# Mutations in a minibinder against a Parabasalia GMP-PDE delta subunit family protein

The target was a GMP-PDE delta subunit family protein from Parabasalia, or possibly one domain of it.

Target sequence: MSEYIQVNSDPQAQRILKGFKLISLTLKNSSNGKVAWTSKDWTDDVFSAVKDAHLPKEMLGYPAVGREIVFSTEEAIKEFRIQQDILVHGQNIEQWNYKFGFVIPGSENSWETIVEAAGEGNMLPAEYLSGNMYILTSFYAGNLFISRSVVRVFYE

Starting binder sequence: MSEFESRFDDPDAELERLLREEGLRLNVYEIRYRIRTRNENEELFERARREILEAYPDAEVERIR

The two are predicted to dock like this:
Amino acid sequence: MSEYIQVNSDPQAQRILKGFKLISLTLKNSSNGKVAWTSKDWTDDVFSAVKDAHLPKEMLGYPAVGREIVFSTEEAIKEFRIQQDILVHGQNIEQWNYKFGFVIPGSENSWETIVEAAGEGNMLPAEYLSGNMYILTSFYAGNLFISRSVVRVFYE
Amino acid sequence: MSEFESRFDDPDAELERLLREEGLRLNVYEIRYRIRTRNENEELFERARREILEAYPDAEVERIR
Repeated sequence: MSEYIQVNSDPQAQRILKGFKLISLTLKNSSNGKVAWTSKDWTDDVFSAVKDAHLPKEMLGYPAVGREIVFSTEEAIKEFRIQQDILVHGQNIEQWNYKFGFVIPGSENSWETIVEAAGEGNMLPAEYLSGNMYILTSFYAGNLFISRSVVRVFYE
Repeated sequence: MSEFESRFDDPDAELERLLREEGLRLNVYEIRYRIRTRNENEELFERARREILEAYPDAEVERIR
């Protein structure tokens, strides 16, 4: 469980982390903009504890999903990017890389990526996924790993 | 010991079957970006916006004051 949690203790990564806040993660139906789930109780422990997300089963039927993070930084971040890994029963089945680039010092940013789902009839079943699906979001400045957030997904 | 459901509770084998034999997935590809940024520096915003659009020409990038 905690094996997915990771924070880089390197001084360069720690300087970035000192002023960096991951404020929220939100999952949306991209077709109508309705929020399916948003993070709660994200505080100082976002990089040190697995967070549970209880998603509606209907989300597996969305044709496209918007994944939005809100983050802020005190200092500039060069070549900011994220890697998202989806693990199911311990196996990595998806890896997505998103480049943001330069993060302006003192800024607060929302960053939504919109991903097309496999579609009705082609989706992994909720019963197989629920409680056994992890979304890992790894934050980088160029090739410098900074930290990782971990969300465990339940479908209800 | 009759409640040891070893082989049919093999999630690795089931995952392989679902992914490879049945072709089931979660997501297929990224469509676009939407970025909104609150900042006090319009010059840096235009530079940052240019970098994003170079990588993702269809992105929506907006400054919020």

All structures and binding effects described here were predicted by a model, and none was measured in an experiment.

## The central loop and the adjoining strand

The first mutant, N27F with R38N, scored below the starting design. In the binder's central loop, Asn27 had hydrogen-bonded to target Glu94 and rested against Trp96 and Val115, while Arg38, in the binder's first strand, had paired its backbone with target Glu108. The mutant could not be placed reliably on the target, so the cause remained unclear.

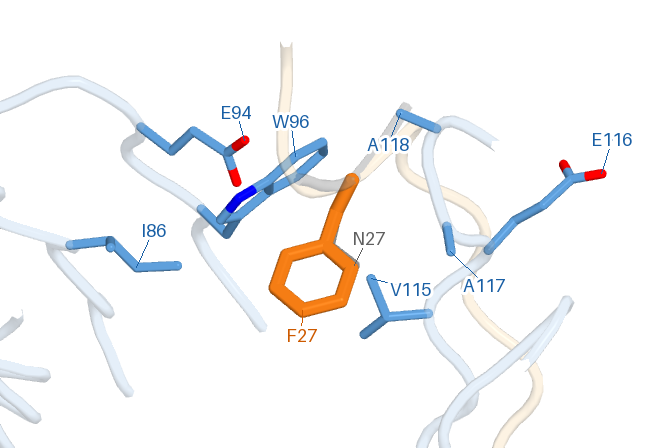
N27F near target Glu94, Trp96 and Val115, with the old side chain in gray, the new one in orange and target residues in blue. Dashes in these pictures mark polar contacts in a single prediction; a bond that most other predictions lack is treated as absent in the text.

P11L with V28Y was predicted to bind more weakly than the starting design. Pro11, in the binder's first helix, had met target His89 and Tyr128, and binder Val28 had lain along target Glu116, Ala117 and Ala118. The larger side chains may not have fitted, but no dependable structure was available to show this.

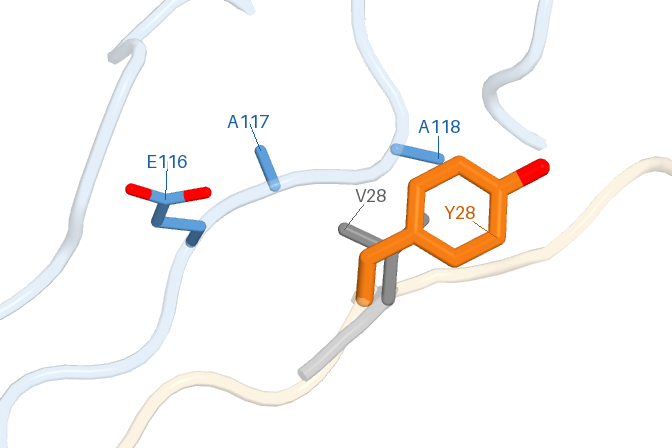
V28Y beside target Glu116, Ala117 and Ala118.

Computed binding went up with I31L and I64L, and this mutant became the running best. Binder Leu31 kept the backbone hydrogen bond to target Ile114 and the contacts with Ile114 and Glu116, and it also reached Val115. Position 64, in the binder's second strand, had no lasting target contact before or after. Leucine's different branching may have improved the fit, but neither mutation was tested alone.

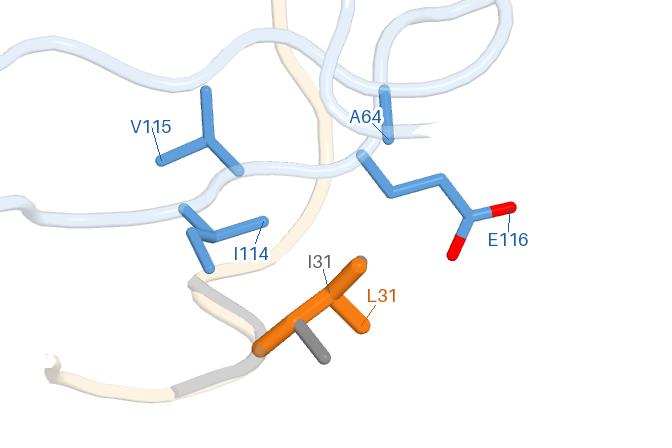
I31L among target Ala64, Ile114, Val115 and Glu116.

Adding L26R and E30R was predicted to be damaging, and both were dropped. Binder Leu26 had occupied a hydrophobic patch formed by target Ile86, Ile93, Leu124 and Met133, whereas Arg26 only grazed Glu94. Binder position 30 moved from target Trp96 and Tyr98 to Glu116, suggesting that the strand had slipped, and the binder's Leu19 and Arg25 lost contacts with target Leu124. The cost of burying a charge in the patch was one plausible cause.

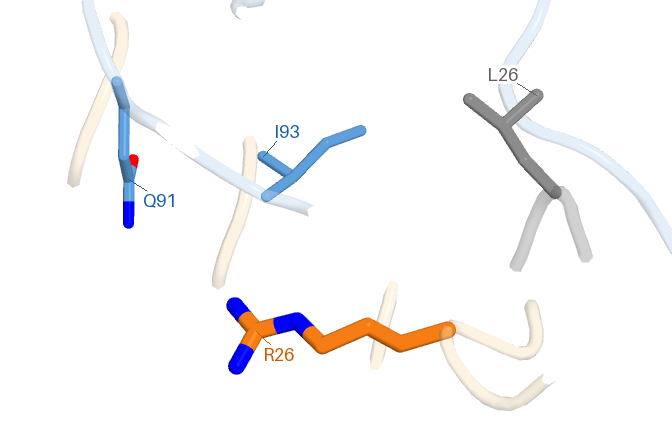
L26R with target Gln91 and Ile93, the old binder overlaid on the new pose.

Y29E was predicted to be tolerated, leaving the running best unchanged. This binder strand position kept its backbone hydrogen bond to target Glu116, although the tyrosine's contact gave way to a negative charge close to that acidic residue. The backbone apparently mattered more here than the side chain.

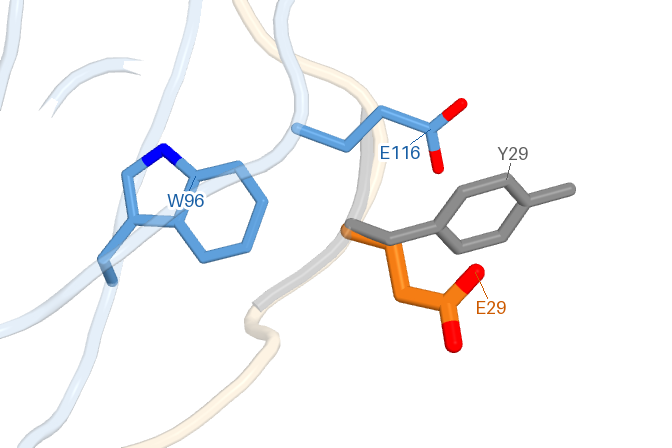
Y29E next to target Trp96 and Glu116.

## The middle of the strand and the first helix

The Y33M mutant was more likely to bind, by the model, and became the running best. Binder Tyr33 had touched target Tyr98, Trp111 and Thr113 and hydrogen-bonded to the backbone of Lys99. Met33 kept only the contacts with Tyr98 and Trp111, so no added interaction explained the gain. A flexible, nonpolar side chain may have settled against these aromatic residues more easily than a rigid ring.

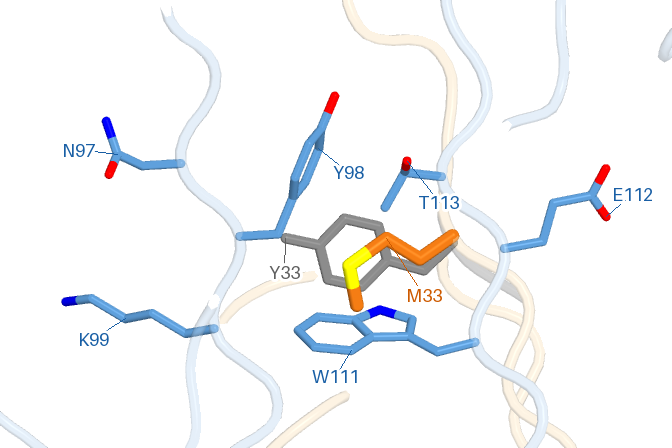
Y33M with target Tyr98, Lys99, Trp111 and Thr113.

L15F combined with the reversion M33Y scored below the running best and was not kept. In the binder's first helix, Phe15 still met target Gln91 and Ile93 but lost the leucine's interactions with Tyr128. Binder Tyr33 regained its former contacts, including the hydrogen bond. Because tyrosine had already scored below methionine there, the decline could not be assigned to Phe15.

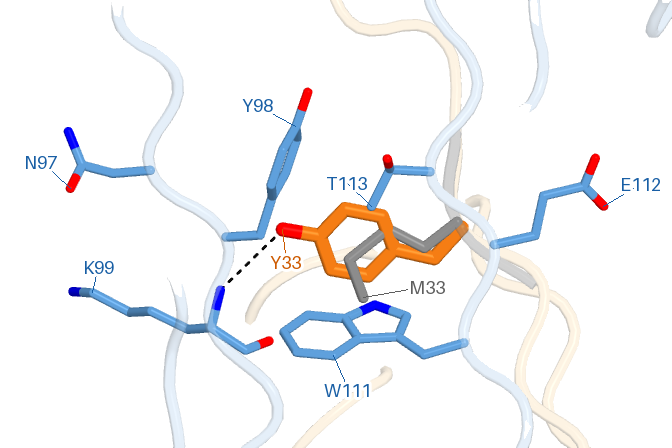
M33Y with target Tyr98, Lys99, Trp111 and Thr113.

Y29E with the reversion L31I left computed binding about the same, so the running best stood. Binder Glu29 again sat near the like charge of target Glu116, and binder Ile31 gave up the contact with target Val115, but both kept their backbone hydrogen bonds. The result suggested that either isomer served at position 31, a reason for caution in crediting Leu31 with the earlier gain.

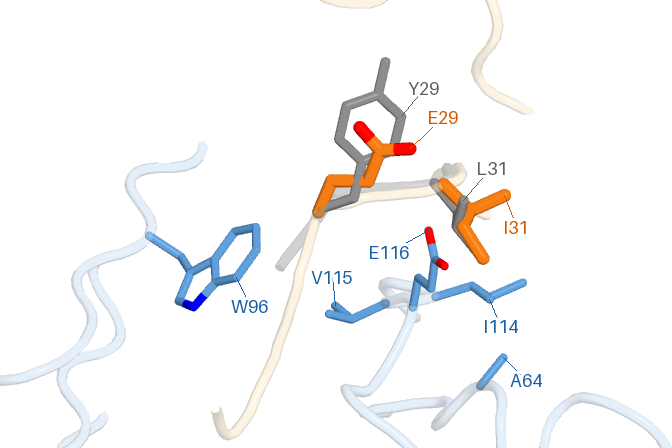
L31I and Y29E near target Trp96, Ile114, Val115 and Glu116.

## The loop, the helix and the far end of the strand

N27K with V28S was predicted to bind much more weakly, and the pair was discarded. Binder Lys27 lost the asparagine's side-chain hydrogen bond to target Glu94 and bonded to Tyr98 instead, forming no salt bridge with the nearby acid. Binder Ser28 stayed paired with target Glu116 but no longer reached Ala118. A short amide may suit Glu94 better, and serine favors strands less than valine does, but the two effects were not separated.

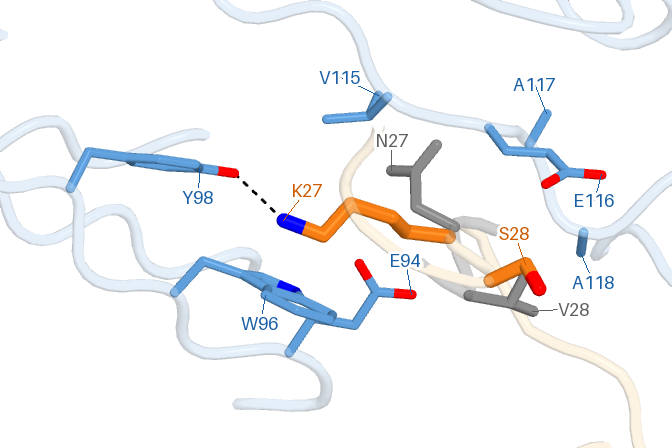
N27K and V28S with target Glu94, Trp96, Tyr98, Glu116 and Ala118.

Computed binding went down sharply with R36H and R38S, which were not retained. Binder Arg36 and Arg38 had made backbone hydrogen bonds to target Ser110 and Glu108, respectively. In the mutant, His36 paired with Glu108 and Ser38 came away from the target, while binder Leu26 lost target Ile93 and Leu124. This pattern suggested a shift in strand register that also disturbed the distant loop.

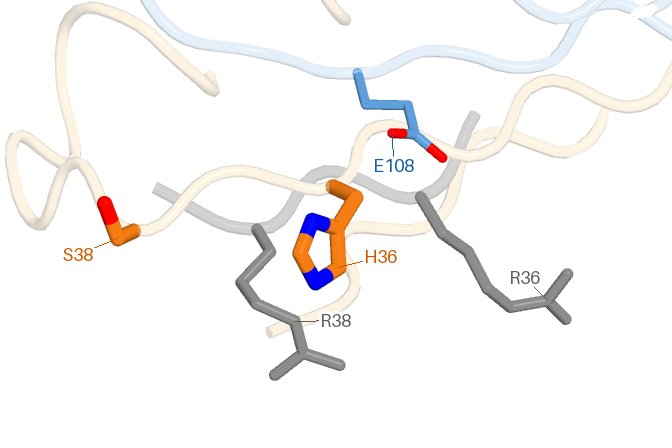
R36H and R38S with target Glu108, the old binder overlaid on the new pose.

R25H made the design less likely to bind, by the model, so Arg25 stayed. In the binder's loop, His25 preserved the backbone hydrogen bonds to target Asn122 and Leu124 and added a contact with Ala118. Other contacts were both gained and lost, the losses including binder Leu19 with target Leu124 and binder Glu30 with target Tyr98. These mixed changes did not clearly explain the decline.

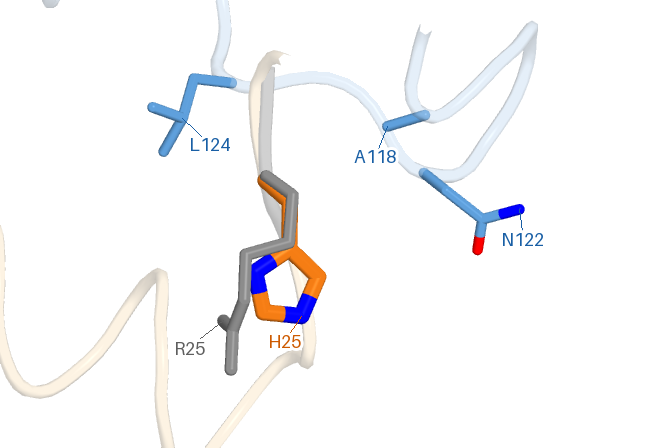
R25H beside target Ala118, Asn122 and Leu124.

The mutant carrying R34S and R38Q scored far below the running best and was set aside. Both binder positions kept their backbone pairing, but Ser34 lacked the arginine's salt bridge to target Glu112 and its contact with Ile114. Arginine offers both a positive charge and a long aliphatic stem, so its loss at position 34 was a plausible cause, although R38Q may have contributed.

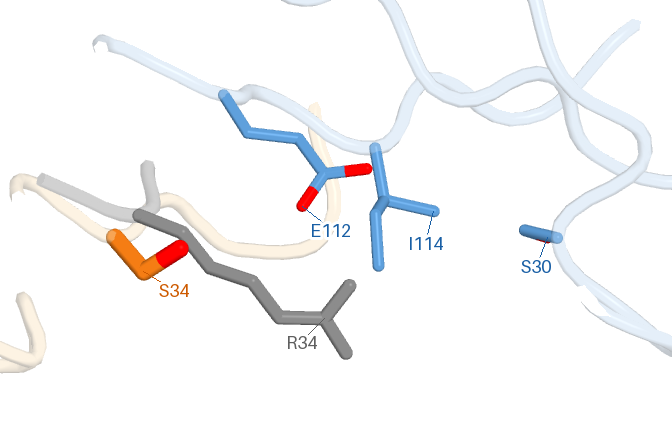
R34S with target Ser30, Glu112 and Ile114.

P11F with R36L was predicted to be severely damaging, and neither was carried forward. Binder Pro11 had engaged target His89 and Tyr128, and binder Arg36 had paired with target Ser110. The model found no convincing arrangement for this complex. Both positions had also been changed in earlier mutants that scored lower, but always alongside another mutation, so their separate roles remained unresolved.

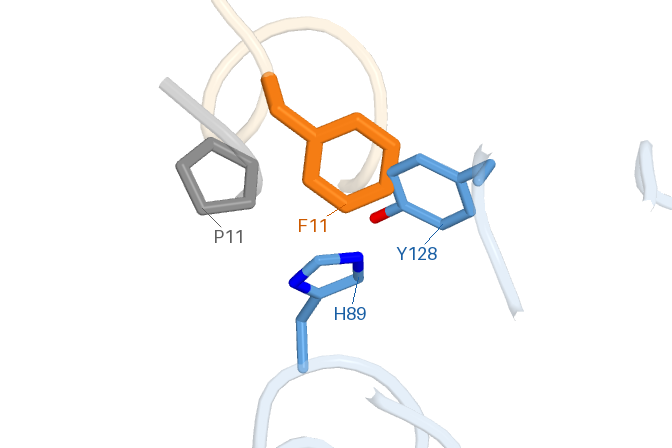
P11F near target His89 and Tyr128, the mutant overlaid on the earlier design's pose.

## The strand's side chains and the binder's N-terminus

Y29E with T37I was predicted to bind more tightly and became the running best. Binder Thr37 had hydrogen-bonded to target Asn109, whereas Ile37 lay against Phe100. Arg47 and Ala48, in the binder's second helix, also gained contacts with target Phe102 and Ile104, respectively. Binder Glu29 remained paired with target Glu116 and had made little difference before, so the likelier source of the gain was isoleucine, a strand-favoring residue suited to this nonpolar surface.

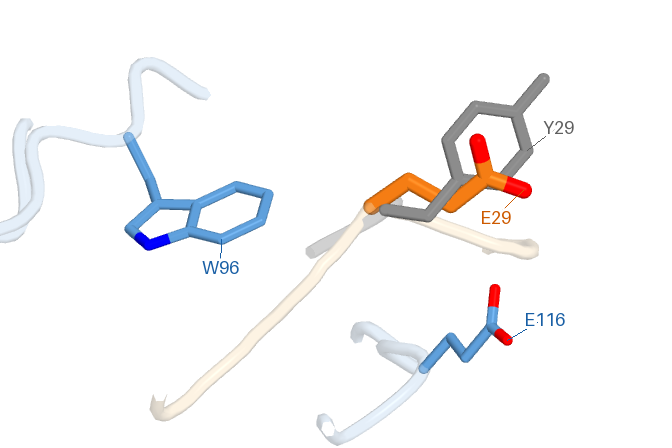
Y29E beside target Trp96 and Glu116.

E29V scored level with the running best, which kept Glu29. Binder Val29 held the backbone hydrogen bond to target Glu116 and replaced the like-charge approach with a side-chain contact. The similar outcomes for tyrosine, glutamate and valine suggested that any repulsion here cost little.

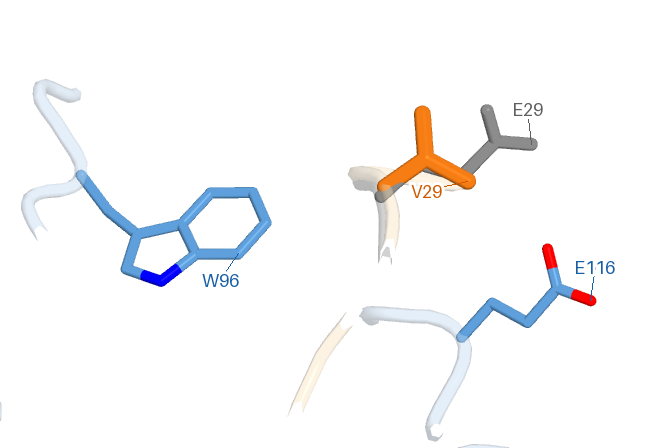
E29V beside target Trp96 and Glu116.

Computed binding was essentially unchanged by E3N, which was not adopted. Neither glutamate nor asparagine made a persistent target contact from this loop near the binder's N-terminus, consistent with a position outside the interface.

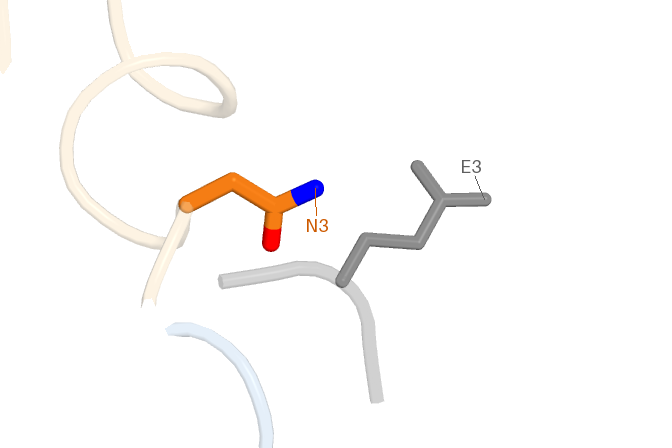
E3N, with the old binder overlaid on the new pose and no target residue near enough to draw.

With R34Y and I37Y, the design was far less likely to bind, by the model, and the running best was retained. The mutations removed the binder arginine that had bridged to target Glu112 and the isoleucine that had met target Phe100. Lost charge pairing or added bulk could have been responsible, but the mutant's placement was too uncertain to tell.

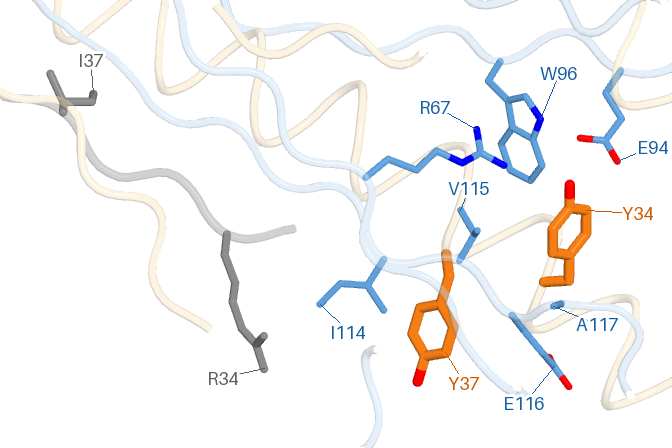
R34Y and I37Y, the mutant overlaid on the earlier design's pose, with target residues including Arg67, Glu94, Trp96 and Ile114.

## The whole interface

The best design overall carried Y29E, I31L, Y33M, T37I and I64L. It scored far above the starting design, and its interface was predicted with confidence.

Final binder sequence: MSEFESRFDDPDAELERLLREEGLRLNVEELRMRIRIRNENEELFERARREILEAYPDAEVERLR

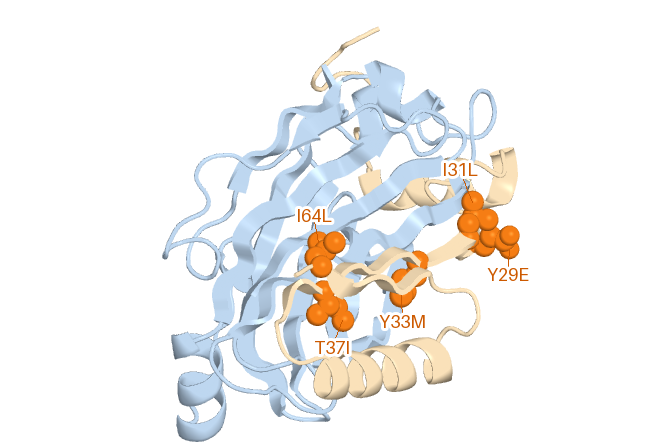
The final complex, with the target in pale blue, the binder in pale orange and side chains that differ from the start as orange spheres.

The predictions favored a binder strand, residues 28 to 38, paired backbone to backbone with the target from Glu116 to Glu108. Along it, they favored medium-sized nonpolar side chains facing the target's aromatic residues, even at the cost of hydrogen bonds: Met33 against Tyr98 and Trp111, and probably Ile37 against Phe100. Binder Arg34 supplied a positive charge opposite target Glu112. In the binder's loop, the favored designs kept hydrophobic Leu26 in the patch around target Ile86 and Met133, Asn27 bonded to target Glu94, and arginine rather than histidine at position 25. The helices flanked this core, with binder Pro11, Leu15 and Leu18 around target Tyr128 and binder Leu44 against target Phe102 and Ile104.

Binder positions 3 and 29, and probably 31, tolerated the substitutions tried. The predictions argued against tyrosine at 33 and, on the weaker evidence of paired mutations, against a charge at 26, larger residues at 11, tyrosine at 37, and the tested replacements of Asn27, Val28 and the strand arginines at 34, 36 and 38.